# Editing a nanobody against a bacterial GIY-YIG nuclease family protein

Our target was a bacterial protein of the GIY-YIG nuclease family. The site spanned helices, neighboring loops and a stretch of strand.

Here is the target: MRRDRRSLIREFKETPRPAGVYRVHNTKNDRSLVGSSANLPGILNRHRFALENGSHLDKQLQADWNRHGAKAFEFEVLDELDLHDDPGFDPTDDLGVLRRMWTEKLVASGARLYKESFRGL

And here is the starting binder, a 126-residue nanobody: QVQLVESGGGLVQPGGSLRLSCAASGSIFGLADMGWYRQAPGKQRELVAHIFNDGDTFYADSVKGRFTISRDNAKNTVYLQMNSLKPEDTAVYYCNERLFLVLYPSGYRADVADSWGQGTQVTVSS

Predicted complex (target, then binder):
């Protein structure tokens, strides 16, 4: 369904911004970048922005983006972390554990990941 | 519908400074990323600077250290301070507003909605 701008703005204002684990999936070679964030829409925005502008930290992912184009890539949420209703809650350690679990699970299942998926693990 | 109006362009000597402004109307300015792009004759439009909705910034290598992007959410305005201008900075400068949406319910999907201003000319010439 085509979305007009007024509807997009309303949905943007009403959309929750979950924390959790995401992937940037290259559908041409079935390789993924996996990471975590307290703001999943924000981090996915930053990945797409970096790729569009030739500045992504993962140089192989950037090269694959340049070769295959944006349509080859899917930006997905793999898991969500409950942030609780406490505004003082810091999810950093829990996100780290969740990211490690997903990264290990995917590798164990034979998935191929981009190098930056392992940063800090 | 958002409208973006750039101002502050003009003719300046090498080494000079200009400050571009972009006023947004009908925007959810504080929720959008804002940016500046430029296009010289016969060339493709290129990113100059970007400011994310959380205030973080990104600059093209060719302008780092010389240009500063900023936003004033109360005035729905984004600025580009351009210092140490060079002839190669000559271009039409365009303001950009970007909404990045995560679409629910099944299978998160990211979508982008870009809006553009009419442009303001910057000419750096002795």

Numbering runs sequentially along each chain, without an antibody scheme. The target's helices offered hydrophobic Phe12 and Phe49 alongside charged Arg46, Arg48 and Glu52, while its strand carried Phe75 and Val77. All structures were computed, so take every binding effect as a prediction rather than a measurement.

Each mutant was built on, and compared with, the best design so far, which we'll call the incumbent.

## p.Phe52Ser, p.Glu97Leu and p.Tyr104Arg

In the starting binder, CDR2's Phe52 lay against target Arg46 and Phe49. In CDR3, Glu97 formed a salt bridge with target Arg5, and Tyr104 grazed target Pro16.

The modeled complex suggested that these edits together greatly loosened binding. No reliable placement emerged, so we had no new contacts to read. Removing both an aromatic surface and a charge pair may have been too costly.

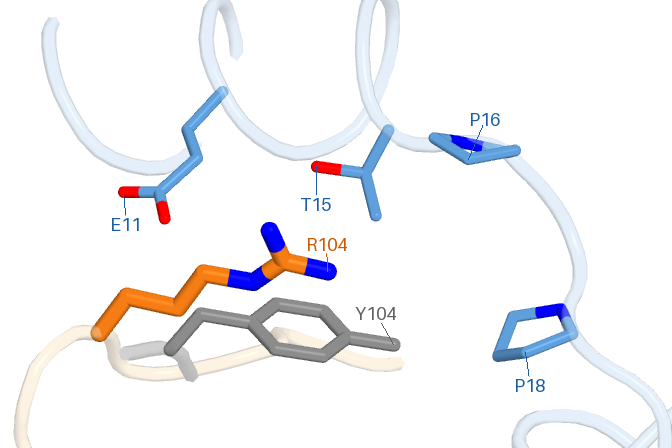
Binder edit p.Tyr104Arg, old side chain gray and new orange, with target Glu11, Thr15, Pro16 and Pro18 in blue. Here and below, any dashes link polar atoms that lie close in one sampled model; the text goes by what most predictions agree on, which may be fewer bonds.

## p.His50Trp, p.Phe52Trp and p.Tyr104Met

CDR2's His50 and Phe52 shared target Phe49, with Phe52 also covering target Arg46. Binder Tyr104 skimmed target Pro16.

For this binder, the combination was predicted to hinder binding. Both tryptophans kept the old partners and Met104 brushed target Thr15 and Glu80, but binder Phe100 lost target Arg48. Perhaps the larger rings crowded the helix, though no edit was tested alone.

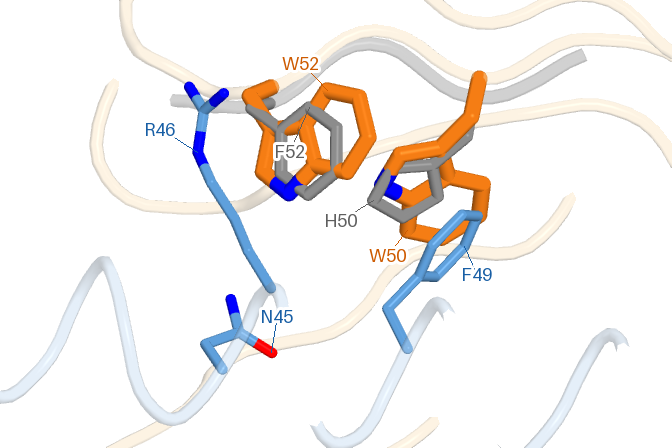
Binder edits p.Phe52Trp and p.His50Trp with target Asn45, Arg46 and Phe49.

## p.Val102Leu, p.Leu103Val and p.Tyr104Ser

Now take three CDR3 neighbors. Val102 rested on target Pro41, Leu103 lightly met target Arg3 and Glu11, and Tyr104 just reached target Pro16.

In models of the complex, this mutant bound about as favorably as the incumbent, which stayed. Leu102 added target Leu44, Val103 grazed target Glu11, and Ser104 had no lasting partner. Apparently the tyrosine ring was dispensable here.

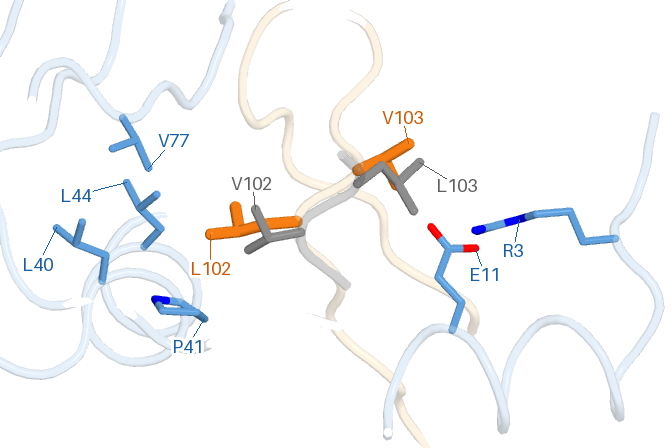
Binder edits p.Val102Leu and p.Leu103Val with target Glu11, Pro41 and Leu44.

## p.Leu31Val and p.Arg109Asn

CDR1's Leu31 sat against target Phe12 and Lys13, while CDR3's Arg109 brushed target Phe75.

The computed verdict was an improved binder, and both edits were carried forward. Val31 kept those partners and added target Ile9; Asn109 skimmed target Glu74 and Phe75. Binder Leu99 also gained target Arg5 and Ile9, and binder Val102 gained target Leu44. The shorter valine may have allowed closer seating, or shedding a positive charge may have suited this arginine-rich site.

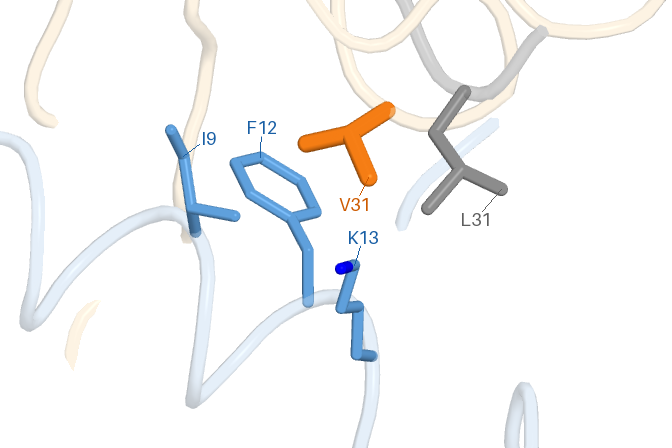
Binder edit p.Leu31Val with target Ile9, Phe12 and Lys13.

## p.Val112Tyr

Val112, in CDR3, leaned on target Arg48. With tyrosine there, the binder was expected to bind about as strongly, and the edit was set aside.

Tyr112 contacted target Arg48 and Glu52 and hydrogen-bonded to the backbone of target Phe49. Binder Ala110 gained a backbone hydrogen bond to target Arg48, while binder Val31 lost target Lys13. Notice that extra contacts did not guarantee a predicted gain.

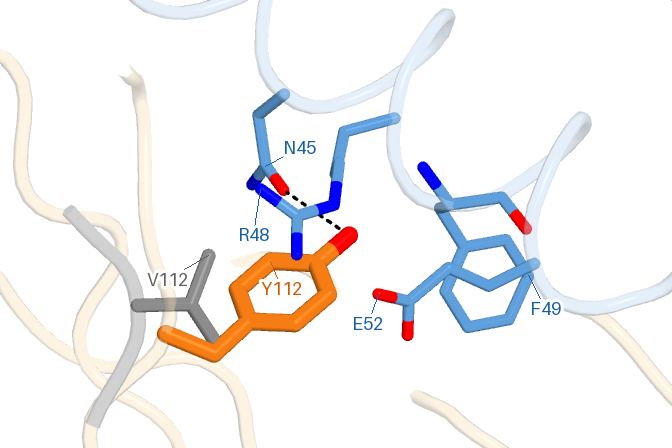
Binder edit p.Val112Tyr with target Asn45, Arg48, Phe49 and Glu52.

## p.Gly30Asp, p.Asp33Gln and p.Tyr108His

In CDR1, Gly30 had no regular partner and Asp33 hydrogen-bonded to target Asn45. CDR3's Tyr108 lay on target Glu76.

With these edits, the prediction ran, binding would be severely compromised. Asp30 found no stable contact, Gln33 only grazed target Asn45, and His108 only grazed target Phe75. The lost hydrogen bond and ring packing plausibly outweighed new packing between binder Asp56 and target Arg46.

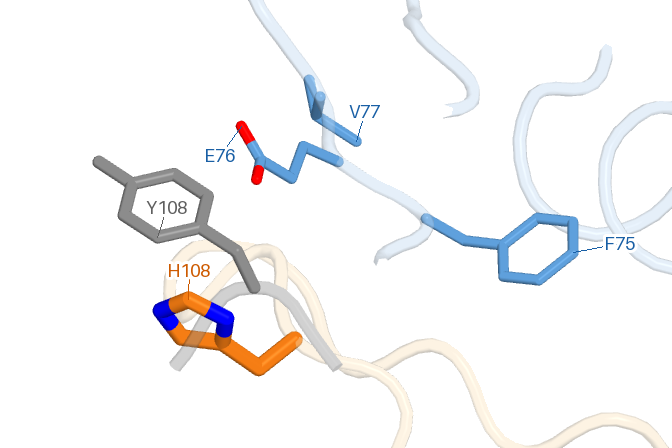
Binder edit p.Tyr108His with target Phe75, Glu76 and Val77.

## p.Leu99Ala

CDR3's Leu99 nestled against target Arg5 and Ile9. The modeled complex suggested that trimming it to alanine loosened binding relative to the incumbent.

Ala99 scarcely reached target Asn45. Binder Phe100 gained target Phe75, but binder Val31 and Leu101 lost target Ile9 and Phe12, respectively. A methyl group was probably too small to support the surrounding packing.

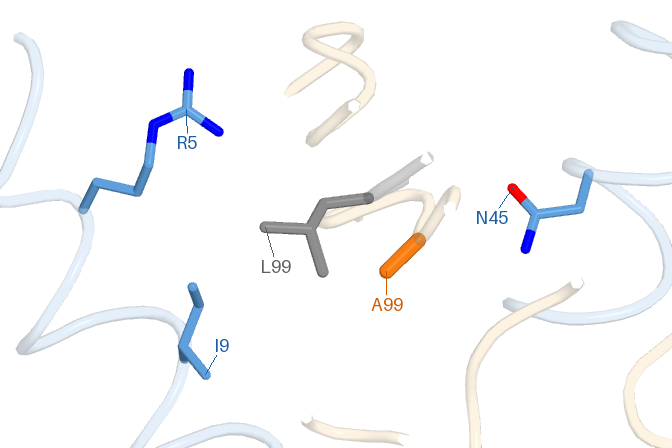
Binder edit p.Leu99Ala with target Arg5, Ile9 and Asn45.

## p.Phe52Asn, p.Asp54Ser and p.Leu99Phe

In CDR2, Phe52 covered target Arg46 and Phe49, and Asp54 paired with that arginine. Binder Leu99 touched target Arg5 and Ile9.

These edits were predicted to hinder binding badly, and the complex could not be placed with confidence. As in the first mutant, a small polar residue had replaced binder Phe52. That hinted at a need for the ring, although other edits came along both times.

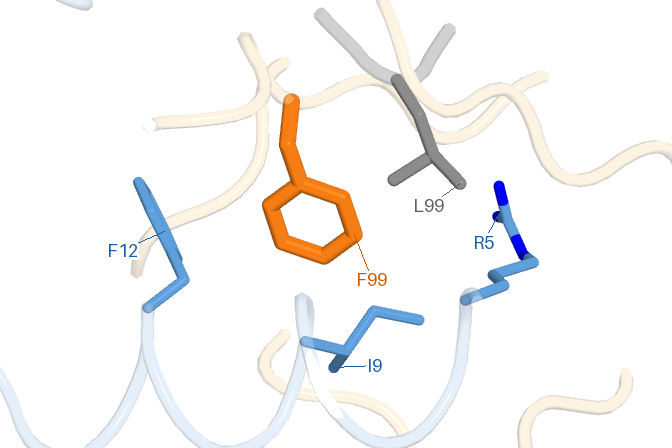
Binder edit p.Leu99Phe with target Arg5, Ile9 and Phe12.

## p.Tyr108Phe

This edit removed the hydroxyl from CDR3's Tyr108, which rested on target Glu76. In the models, the mutant bound about as favorably as the incumbent, so tyrosine stayed. Phe108 kept the same contact, suggesting that the hydroxyl contributed little.

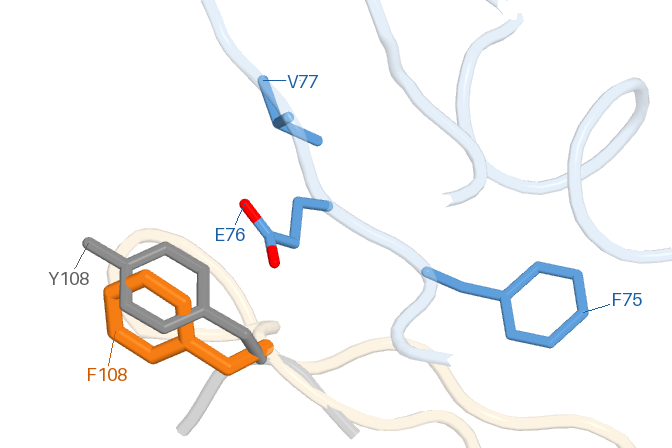
Binder edit p.Tyr108Phe with target Phe75, Glu76 and Val77.

## p.Asp54Thr and p.Asp56Ala

Both of these CDR2 aspartates formed salt bridges with target Arg46. The predicted verdict on replacing them was an impaired binder.

Thr54 and Ala56 made only glancing contact with that arginine, and Thr54 with target Asn39. Neutral side chains cannot balance a positive charge, which likely explained the cost, though we cannot apportion it between them.

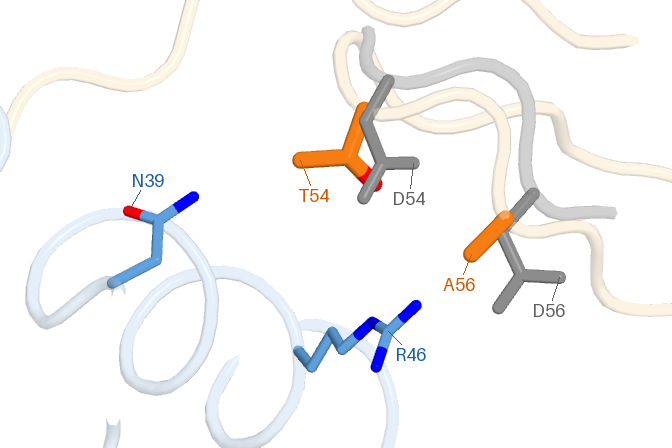
Binder edits p.Asp54Thr and p.Asp56Ala with target Asn39 and Arg46.

## p.Asn53Asp, p.Tyr104Thr and p.Val112Tyr

The binder's Asn53, in CDR2, had no persistent partner. In this incumbent, Tyr104 lay on target Val77 and hydrogen-bonded to target Glu80, while Val112 met target Arg48.

So edited, the binder was expected to bind more strongly, and it became the incumbent. Asp53 formed a salt bridge with target Arg17 and a hydrogen bond with target Asn39. Thr104 rested on target Glu80, and Tyr112 on target Arg48.

CDR1 adjusted too: Val31 and the Gly30 backbone engaged target Arg17, Val31 left target Ile9 and Lys13, and Asp33 traded its hydrogen bond to target Asn45 for packing. Since p.Val112Tyr alone had been neutral, the new carboxylate was an attractive explanation, but it was never isolated.

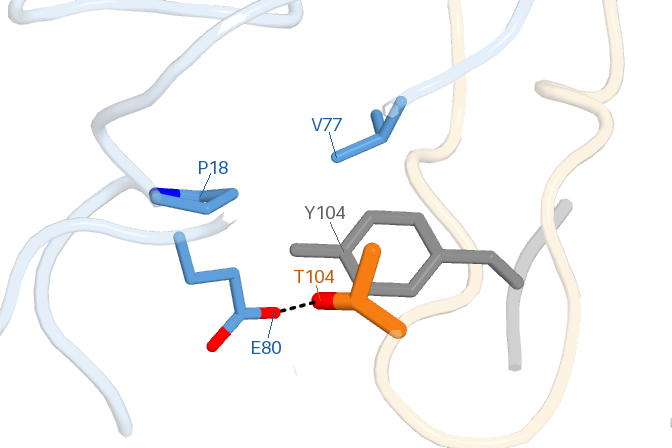
Binder edit p.Tyr104Thr with target Pro18, Val77 and Glu80.

## p.Leu101Asp and p.Leu103Ile

Both CDR3 leucines touched target Leu8, and Leu101 also met target Phe12. With this pair of edits, modeling indicated, binding would probably be compromised.

Asp101 merely brushed target Arg2 and Leu8, and Ile103 held no steady contact. The binder shifted: its Tyr108 reached target Pro41 and Leu44, and CDR1 released target Arg17 while regaining the hydrogen bond to target Asn45. A carboxylate presumably suited the hydrophobic patch poorly.

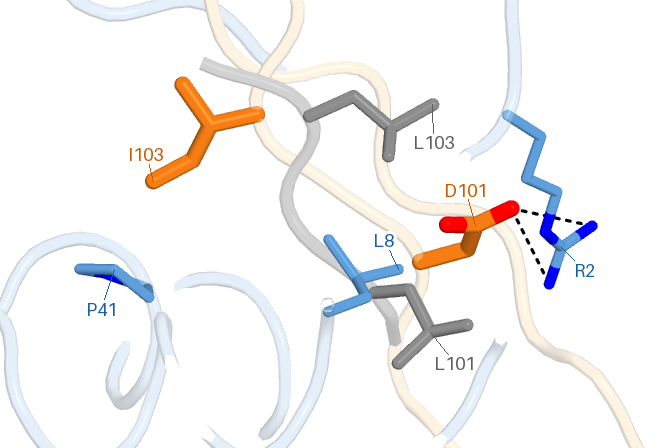
Binder edits p.Leu101Asp and p.Leu103Ile with target Arg2, Leu8 and Pro41, the old binder overlaid on the new pose.

## p.Ile28Met, p.Asp53Leu and p.Phe58Ile

CDR1's Ile28 contacted target Ile9 and Lys13. In CDR2, Asp53 engaged target Arg17 and Asn39, and Phe58 lay against target Phe49 and Asn53.

The modeled complex suggested much looser binding. Met28 kept its partners, Leu53 settled on target Phe12, and Ile58 retained only target Phe49. The binder moved, and CDR1 again lost target Arg17. Losing the polar links, the aromatic ring or both could have been responsible.

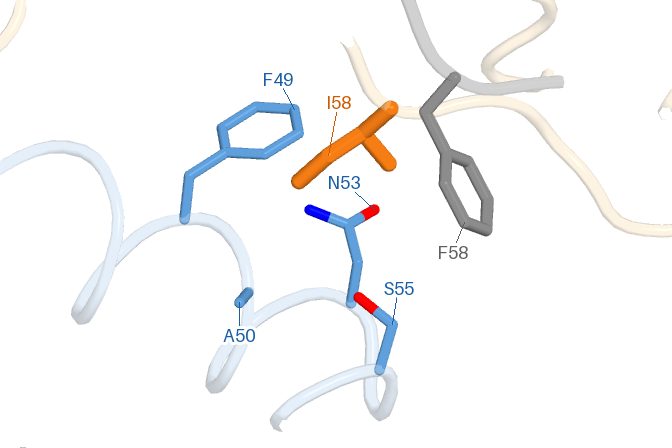
Binder edit p.Phe58Ile with target Phe49, Ala50, Asn53 and Ser55.

## p.Leu99His

By now, CDR3's Leu99 only skimmed target Arg5 and Asn45. For this binder, histidine was predicted to help binding, and the edit was kept.

His99 itself just grazed target Asn45, so its direct contacts did not explain the gain. Elsewhere, binder Ala110 settled against target Phe75, and binder Arg98 no longer sat close to target Arg48. The benefit may have been indirect, through better loop packing and less repulsion between positive charges.

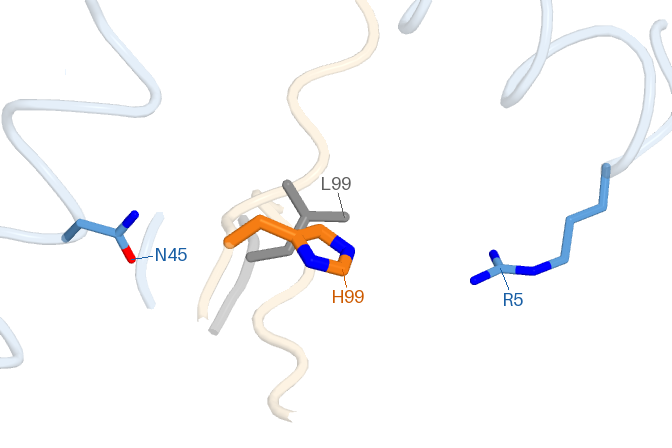
Binder edit p.Leu99His with target Arg5 and Asn45.

## p.Asp53Glu and p.Leu101Phe

In the new incumbent, Asp53 hydrogen-bonded to target Asn39, and Leu101 rested on target Phe12. In the models, this mutant bound less favorably.

Glu53 kept the hydrogen bond and paired with target Arg17, and binder Glu97 paired with target Arg5. But Phe101 exchanged target Phe12 for target Arg5 and Leu8, and binder Arg98 again approached target Arg48. Those changes seemingly outweighed the added salt bridges.

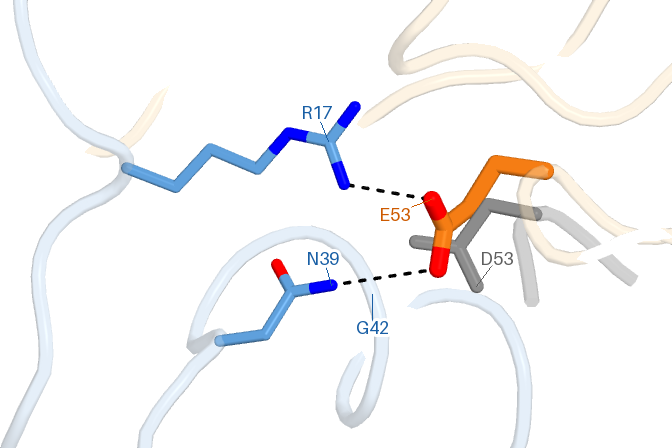
Binder edit p.Asp53Glu with target Arg17, Asn39 and Gly42.

## p.Ser106Ile and p.Tyr112Glu

In CDR3, Ser106 lacked a consistent partner, while Tyr112 lay along target Arg48. The computed verdict was a greatly impaired binder.

You might expect glutamate to pair with arginine, but neither new residue held a contact. The binder shifted, its Phe100 lost target Leu44, and its Arg98 gave up a backbone hydrogen bond to target Asn45 and pressed against target Arg48. Packing at binder position 112 probably mattered more than an opposite charge.

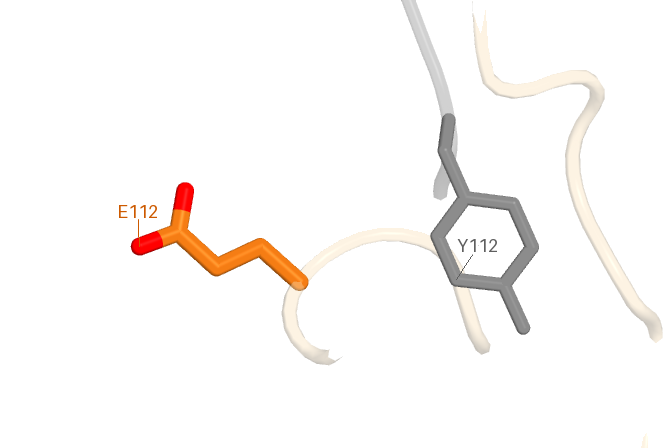
Binder edit p.Tyr112Glu, the old binder overlaid on the new pose, with no target residue near enough to draw.

## p.Val31Tyr and p.Leu101Trp

Binder Val31 and Leu101 shared target Phe12, with Val31 also touching target Arg17. With both enlarged, the binder was expected to bind about as strongly, and the incumbent stayed.

Tyr31 kept its partners and hydrogen-bonded to the backbones of target Phe12 and Thr15. Trp101 spread across target Arg5, Leu8, Ile9 and Phe12. Unlike aspartate or phenylalanine there, it retained target Phe12, perhaps explaining why its bulk was tolerated.

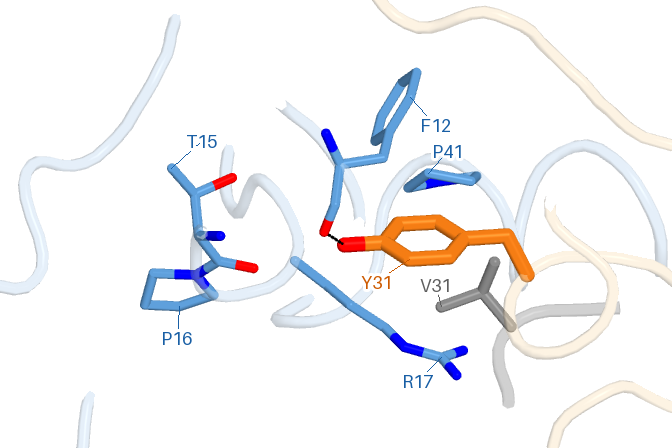
Binder edit p.Val31Tyr with target Phe12, Thr15 and Arg17.

## What this target wanted from a binder

The best design carried p.Leu31Val, p.Asn53Asp, p.Leu99His, p.Tyr104Thr, p.Arg109Asn and p.Val112Tyr. It was predicted to bind far better than the starting nanobody, with a confidently modeled interface.

Here is its sequence: QVQLVESGGGLVQPGGSLRLSCAASGSIFGVADMGWYRQAPGKQRELVAHIFDDGDTFYADSVKGRFTISRDNAKNTVYLQMNSLKPEDTAVYYCNERHFLVLTPSGYNADYADSWGQGTQVTVSS

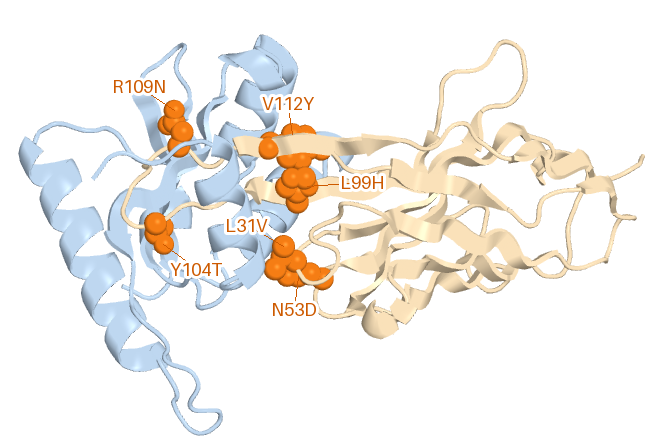
The whole final complex, target pale blue and binder pale orange, with side chains that differ from the start as orange spheres.

In CDR2, the predictions favored rings at His50, Phe52 and Phe58 around target Phe49, carboxylates at 54 and 56 for target Arg46, and Asp53 toward target Asn39. They favored hydrophobic cover for target Phe12 from binder Ile28, Val31 and Leu101, with binder Asp33 beside target Asn45.

In CDR3, the favored arrangement put hydrophobic Phe100 and Val102 between the target's helix and strand, paired Arg98 with target Glu52, and hydrogen-bonded the backbones of Tyr108 and Ala110 to target Val77 and Phe75. Binder position 99 did best with histidine, and 112 with an uncharged side chain against target Arg48.

The predictions argued against alanine at binder position 99 and neutralizing the 54 and 56 pair. Less certainly, because edits came in groups, they disfavored small polar residues at binder position 52, leucine at 53, acids at 101 or 112, and changes that brought binder Arg98 toward target Arg48.